User: A glutamate sits midway along an exposed strand of GldH, a gliding motility lipoprotein from Flavobacteriales. How does this 82-residue minibinder meet the site around it?

Target: MRHSWWLFCWGALFVVGCGQGPAASDVAPLNGPWNAYESVDFELPALDSLAQYSAQITLRNTNNYPYNNLFLIVSLTHPHGKVQTDTLEYRMAYPDGTWLGVGVGSIKDNLLSYREAMSFEEGLGYQLSIKHALRNNGAAQGVSLLEGITEVGYQIHELNP

Starting binder: QQIQVVLRLSDDFDENNRRQIRRYLDRAEDKLDAGEIGENERRYYISVFEFLLDMVEENADGDEEARELIEEIEEFLERLRQ

A model of the two together, with the target as the first chain:
């Protein structure tokens, strides 16, 4: 009899069942200034079509972020190709310049509201795309580069599970 | 702590979008009048309101309130560029 095999299976079930974390989450690092034409894209997992969810954007900033607000363009693509696009404005700092994000030192984590209640069709095929909306200030050569953002992601939480 | 959205503009651009842009413009004007907009923030507001202007113009479809909002945004942009 293989006792370790039985315990391994039992332990695996415990790990799967323990979390109160999000139903879905992911993050992507930005390896330099964020190009206005560069979207950060996520494939969403299958979510329960009978449940409702809240969704947030996660974002990490440094002291190099030069503004006290942020505009994001967030697109949700449905399995059959329908796209819902929102342009969202958030504050990043209090009027006195103190960051709203939390963290020790010069790096702050921001949890940005996106959808307070939403539903998903059954199955796979949802994609979330996130861009910033900083326009090129008329420069002929260039695409607007937003500095001071090091990570972008999302969280999705089941409501009333 | 969750940071709440201040402005939400949907792509089916309706009266609610115009109302939100107007409230945001009014708030930005109040900050400018109070001398609370620094140089970096001024440049960001120029970029943002150029973006919002394009959105309102693309969805104006002859609406008088949209035309008024366009004129107000253009006037504010002129103030920011001074």
């Amino acid at each position: 009899m293989r006792h370790s095999w039985w315990l391994f299976c039992w332990g695996a079930l415990f790990v799967v069942g323990c979390g109160q974390g999000p139903a879905a989450s992911d993050v992507a690092p930005l390896n330099g200034p964020w190009n206005a034409y560069e979207s950060v894209d996520f494939e969403l997992p299958a979510l329960d079509s009978l449940a409702q969810y809240s969704a947030q954007i996660t974002l990490r900033n440094t002291n190099n972020y030069p503004y006290n607000n942020l505009f994001l363009i967030v697109s949700l693509t449905h399995p059959h190709g329908k796209v819902q696009t929102d342009t969202l404005e958030y504050r990043m700092a209090y009027p006195d310049g103190t960051w709203l994000g939390v963290g020790v030192g010069s790096i702050k984590d921001n949890l940005l509201s996106y959808r307070e209640a939403m539903s998903f069709e059954e199955g796979l095929g949802y994609q979330l795309s996130i861009k910033h909306a900083l326009r090129n200030n008329g420069a002929a050569q260039g695409v607007s580069l937003l500095e001071g953002i090091t990570e972008v992601g999302y969280q999705i939480h089941e409501l009333n599970p | 702590q969750q940071i709440q959205v201040v402005l939400r503009l949907s792509d089916d651009f309706d009266e609610n979008n115009r109302r939100q842009i107007r409230r945001y413009l009014d708030r930005a004007e109040d900050k400018l009048d109070a001398g609370e907009i620094g140089e970096n923030e001024r440049r960001y507001y120029i970029s943002v309101f150029e973006f919002l202007l394009d959105m309102v113009e693309e969805n104006a479809d002859g609406d008088e309130e949209a035309r008024e909002l366009i004129e107000e945004i253009e006037e504010f942009l002129e103030r920011l560029r001074q």

Advisor: The structures and binding outcomes here all come from computational prediction, not measurement. That glutamate is target E89. Binder residues 6 to 11 pair backbone to backbone with its strand, helix 1 reaches E89 itself, and helix 2 covers a patch including target Y67, F71, I73 and L134. Each variant is made from the working design, the best so far, and compared with it.

User: Binder F51, in helix 2, rests against target I73, T87 and R135. Is this binder improved by F51E?

Advisor: It appears not; predicted binding worsens. The binder takes a different pose, with E51 forming a salt bridge to target R91. A charge probably suits the original, partly hydrophobic patch poorly.

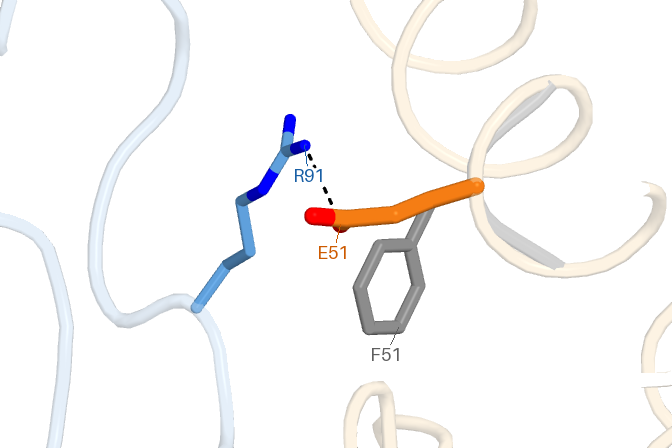
F51E near target R91, with the old binder laid onto the new pose, the old side chain gray, the new one orange and target residues blue. Only one of the repeated predictions is pictured each time, with dashes for its possible hydrogen bonds; a bond that most other predictions lack is treated as absent in the text.

User: Binder L9, in the strand, pairs with the backbone of target T87 and packs against that residue. Does the L9M variant represent an improvement?

Advisor: No, a predicted regression. Methionine keeps both interactions, but binder L7 stops packing against target E89. The longer, more flexible side chain may seat the strand less well.

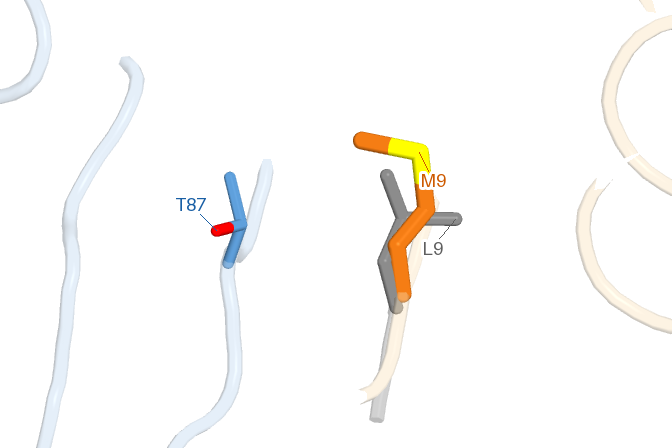
L9M beside target T87.

User: Does L9Y, at that same contact with target T87, undermine what the working design does well?

Advisor: Yes, it undermines predicted binding severely. Tyrosine keeps the backbone pairing but loses the packing on T87, while binder S10 gains a hydrogen bond to target D86. The ring is probably too bulky to sit as leucine does.

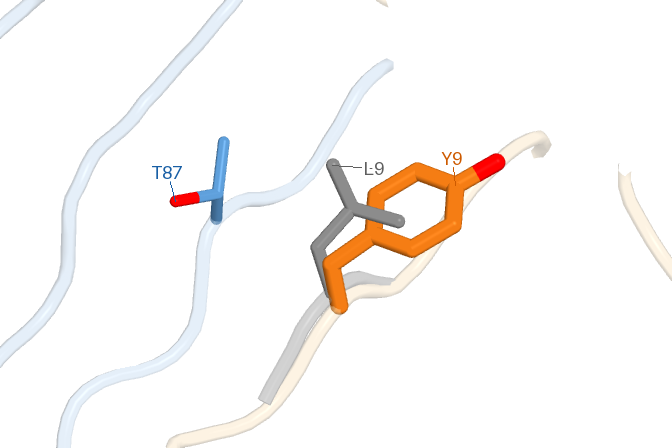
L9Y beside target T87.

User: Binder Y44, in helix 2, lies against target Y67, N69 and L134 and hydrogen-bonds to the backbone of F71. Is the binder improved by Y44I?

Advisor: It appears not; modelled binding worsens. Isoleucine retains only the N69 contact, and binder L7 loses its packing against target E89. A short, branched side chain seems unable to span the surface the ring covers.

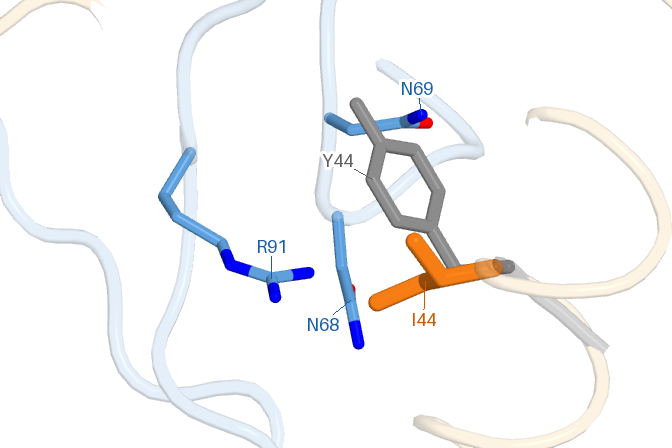
Y44I with target N68, N69 and R91, the old binder laid onto the new pose.

User: Binder R27, in helix 1, forms a salt bridge with target E89 but lies near the positive target R91. Is the R27I variant an improvement?

Advisor: No, a large predicted regression. The variant cannot be placed reliably on the target, so its contacts are unknown. Isoleucine cannot form the salt bridge, which plausibly matters more than any relief from repulsion.

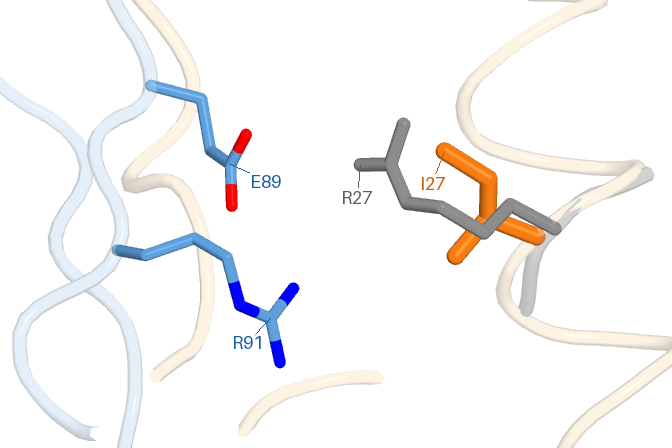
R27I with target E89 and R91, the variant laid onto the earlier design's pose.

User: Does F51W, enlarging the binder ring that meets target I73, T87 and R135, undermine the working design?

Advisor: No, it keeps pace in the prediction, though F51 stays. The pose changes, and tryptophan lies against target E89 and R91. That new packing may make up for the old, but it does not show that tryptophan fits the original patch.

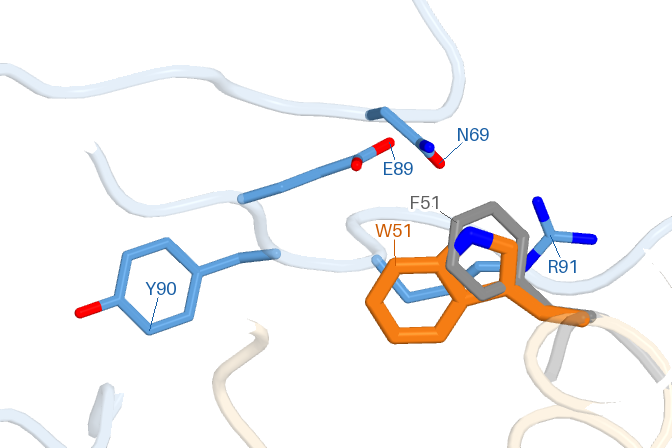
F51W with target N69, E89, Y90 and R91, the old binder laid onto the new pose.

User: Is the binder improved by Y44E, replacing its ring against target Y67, N69 and L134 with an acid?

Advisor: It appears not; computed binding worsens. Glutamate instead touches target N68 and hydrogen-bonds to its backbone. Binder Y24 gains a hydrogen bond to target E89, while binder L7 loses its packing there. As with isoleucine, the likely cost is the ring's broad coverage.

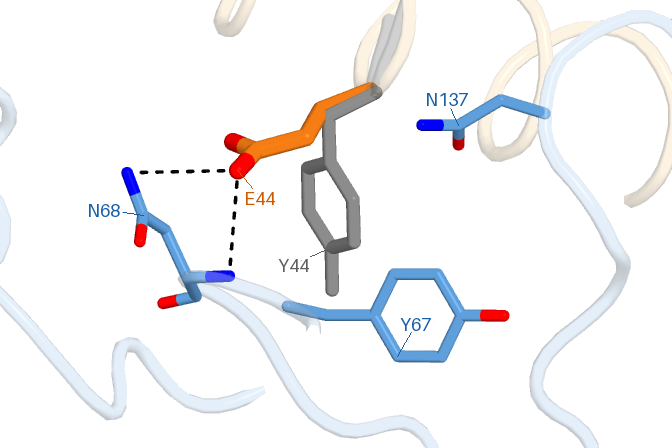
Y44E with target Y67, N68 and N137, the old binder laid onto the new pose.

User: Binder K31, in helix 1, sits close to the like charge of target R91. Does the K31R variant represent an improvement?

Advisor: Yes, a predicted improvement, and it becomes the working design. R31 has no lasting target contact. Binder Y24 gains a hydrogen bond to target E89, while binder V6 and L7 lose their packing there. Arginine is still positive, so the benefit may come from holding that charge farther from R91.

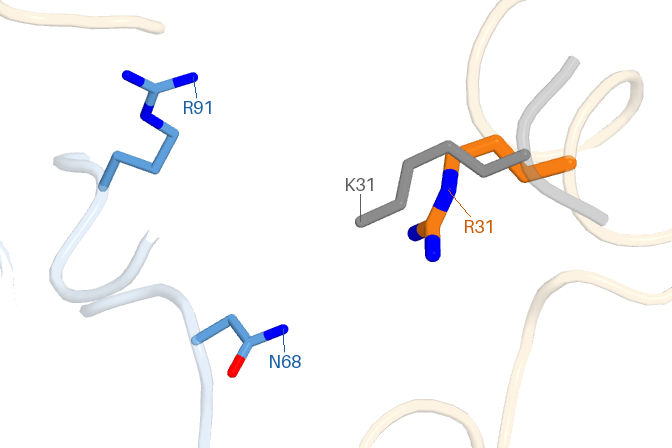
K31R with target N68 and R91.

User: Binder I3, in the opening loop, nestles against target Y90, L100, N110 and L112, and its backbone hydrogen-bonds to L111 and S113. Does I3E undermine that design?

Advisor: No, it is predicted to build on it, and the working design now carries K31R+I3E. E3 gives up those contacts and bonds through its backbone to target R91. Binder Q4 gains backbone pairing with R91 and packing against target L100, while binder Q2 and V5 lose some packing. The gain may come from the rearranged loop, since no salt bridge to the glutamate appears.

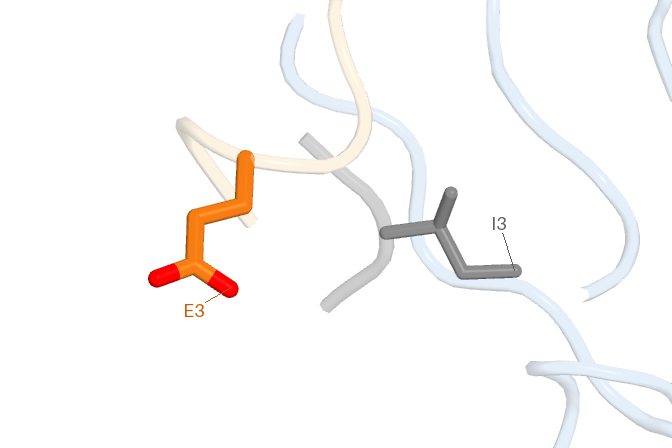
I3E, with the old binder laid onto the new pose and no target residue close enough to draw.

User: Binder D11, just past the strand, touches target Q84 and T85 and hydrogen-bonds to T85's backbone through both backbone and side chain. Is the binder improved by D11H?

Advisor: It appears not; predicted binding worsens. Histidine keeps the backbone pairing, touches target T85 and D86 and hydrogen-bonds to T87, but loses the side-chain bond to T85. Elsewhere, binder Q4, R8 and M55 lose contacts with target L100, S113 and T87, respectively. The compact aspartate probably secures this end of the strand better.

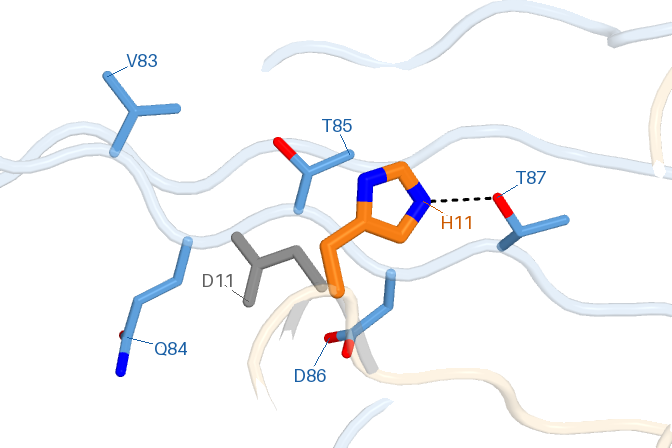
D11H with target V83 through T87.

User: Binder Q2, in the opening loop, now makes no lasting target contact. Does the Q2N variant represent an improvement?

Advisor: No; predicted binding is neither better nor worse, so Q2 stays. Asparagine also finds no regular partner, which probably explains why shortening the side chain matters so little.

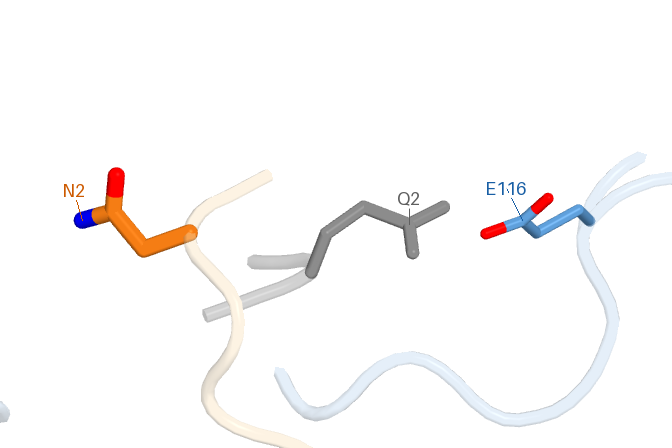
Q2N with target E116.

User: Binder Q1, at the tip of the chain, leans on target L111. Does Q1T undermine the working design?

Advisor: No, modelled binding keeps pace, and Q1 stays. Threonine has no persistent target contact, suggesting that the packing against L111 contributes little.

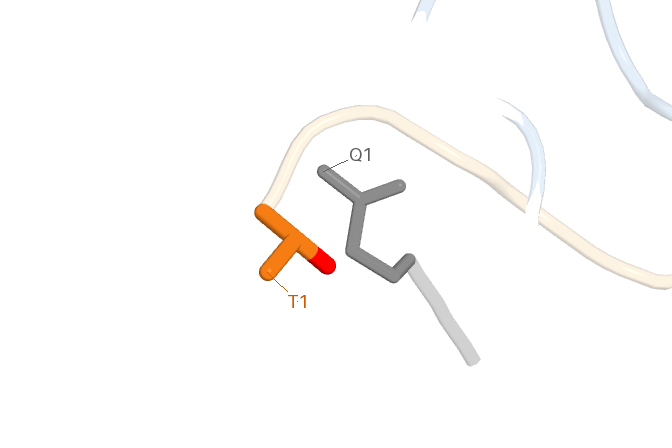
Q1T, with the old binder laid onto the new pose and no target residue close enough to draw.

User: In the working design, binder F51 covers target F71, I73 and T87. Is the binder improved by F51Q?

Advisor: It appears not; computed binding worsens. Glutamine keeps the F71 contact and hydrogen-bonds to target R135, but leaves I73 and T87. Binder L52 gains packing against F71, and binder R8 loses its bond to target S113. With glutamate also worse and tryptophan level, a large nonpolar ring seems preferable here.

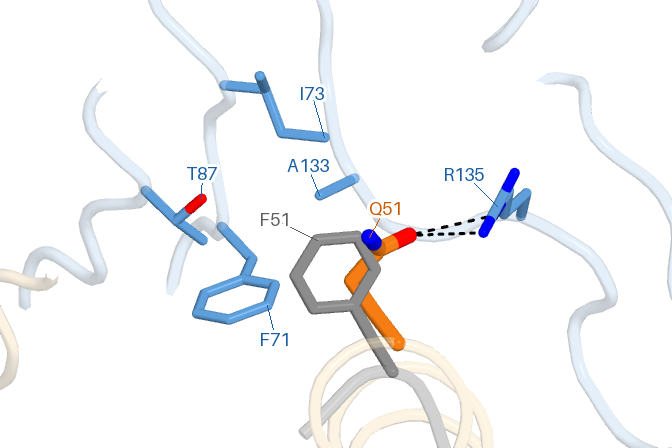
F51Q with target F71, I73, T87, A133 and R135.

User: Does the Q1N variant, shortening the binder side chain that meets target L111, represent an improvement?

Advisor: No; expected binding is neither better nor worse, and the substitution is not kept. Asparagine only grazes target L111 and S113, again suggesting that little depends on this position.

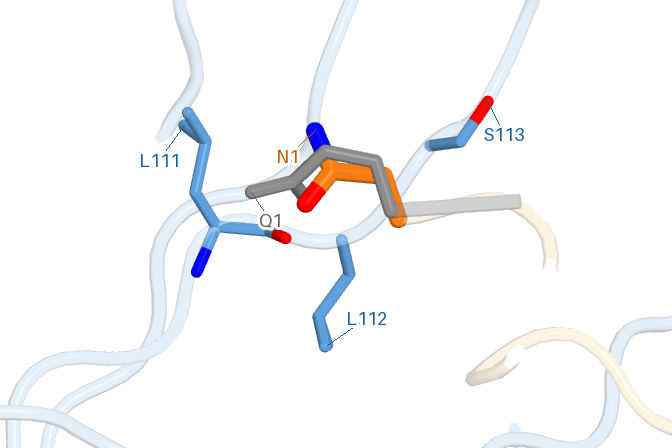
Q1N with target L111, L112 and S113.

User: Binder V48, in helix 2, presses against target F71. Does V48D undermine what the working design does well?

Advisor: Yes, it greatly undermines predicted binding. Aspartate still meets F71 but brings a negative charge close to target E89. Binder R27 also ends up near the positive target R91. Repulsion and the cost of burying a charge probably outweigh new contacts from binder Q4 to target N110 and binder V6 to target Y90.

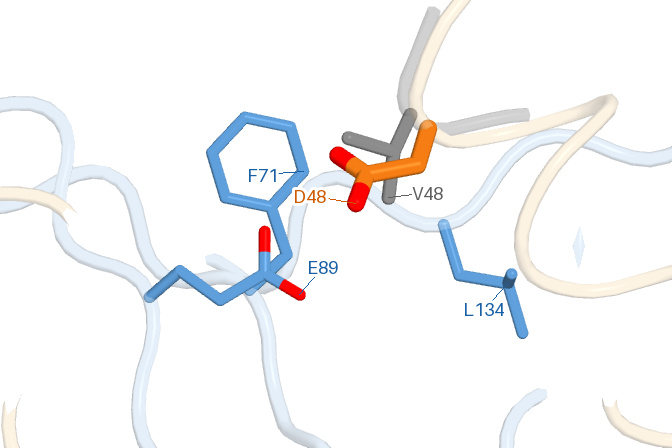
V48D with target F71, E89 and L134.

User: Binder L9 still pairs with and packs against target T87. Is the binder improved by L9H?

Advisor: It appears not; predicted binding worsens sharply. The pose shifts, and histidine pairs with and rests on target T85 instead. Binder Q4 loses its hold on target R91 and L100, while binder Q1 picks up target L100, N110 and L112. The strand seems to slip out of register. Given the methionine and tyrosine results, leucine's particular shape probably matters.

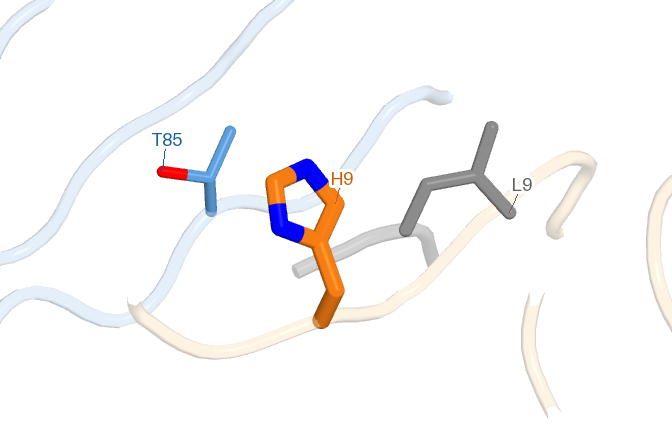
L9H with target T85, the old binder laid onto the new pose.

User: Binder Y44 now touches target Y67, N69, F71, E89 and L134 and hydrogen-bonds to E89. Does the Y44F variant represent an improvement?

Advisor: No; modelled binding is neither better nor worse, so Y44 stays. Phenylalanine loses the hydrogen bond but keeps all that packing and adds target L70, while binder V6 gains contact with target Y90. Set beside isoleucine and glutamate, this suggests the ring matters more than the hydroxyl.

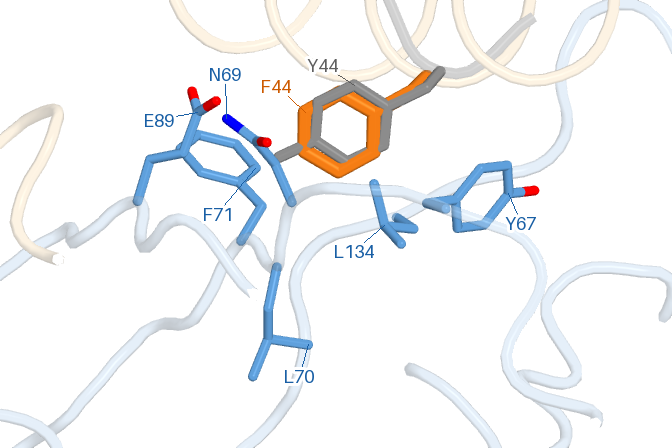
Y44F with target Y67, N69, L70, F71, E89 and L134.

User: Which design comes out best overall?

Advisor: The one carrying K31R+I3E. It is predicted to bind better than the start, and its interface is modelled with confidence.

Final binder: QQEQVVLRLSDDFDENNRRQIRRYLDRAEDRLDAGEIGENERRYYISVFEFLLDMVEENADGDEEARELIEEIEEFLERLRQ

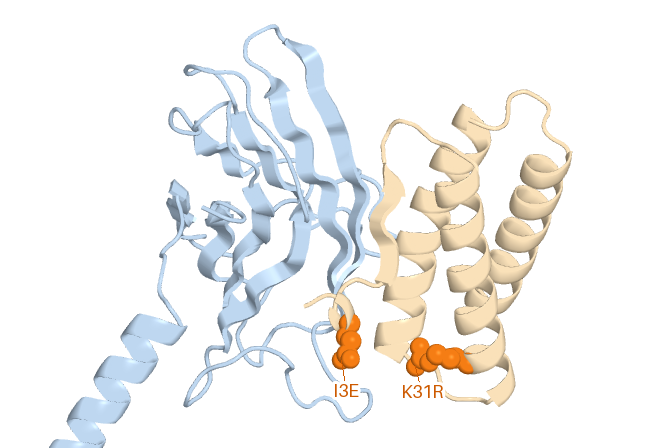
The whole final complex, with the target pale blue, the binder pale orange and the side chains changed by K31R+I3E as orange spheres.

User: What does this target want from a binder?

Advisor: The predictions favor a binder that pairs its backbone along target T85 to R91, with leucine at binder position 9 against target T87 and aspartate at 11 bonding to target T85. On binder helix 2, they favor an aromatic ring at 44, either tyrosine or phenylalanine, a hydrophobic valine at 48 and an aromatic at 51. Phenylalanine at 51 helps cover the patch around target F71, while tryptophan does about as well in another pose.

Around target E89, they favor keeping binder R27, its salt-bridge partner in the starting design, and binder Y24 supplies a hydrogen bond, though no variant tests it. Arginine is preferred to lysine at binder position 31, and glutamate to isoleucine at 3, apparently by letting the loop pair with target R91. Binder positions 1 and 2 tolerate the polar substitutions tried.

The predictions argue against acids at binder positions 44, 48 and 51, giving up the rings at 44 or 51, and putting methionine at 9 or histidine at 11. The largest predicted losses come from a ring at 9, isoleucine at 27 and aspartate at 48.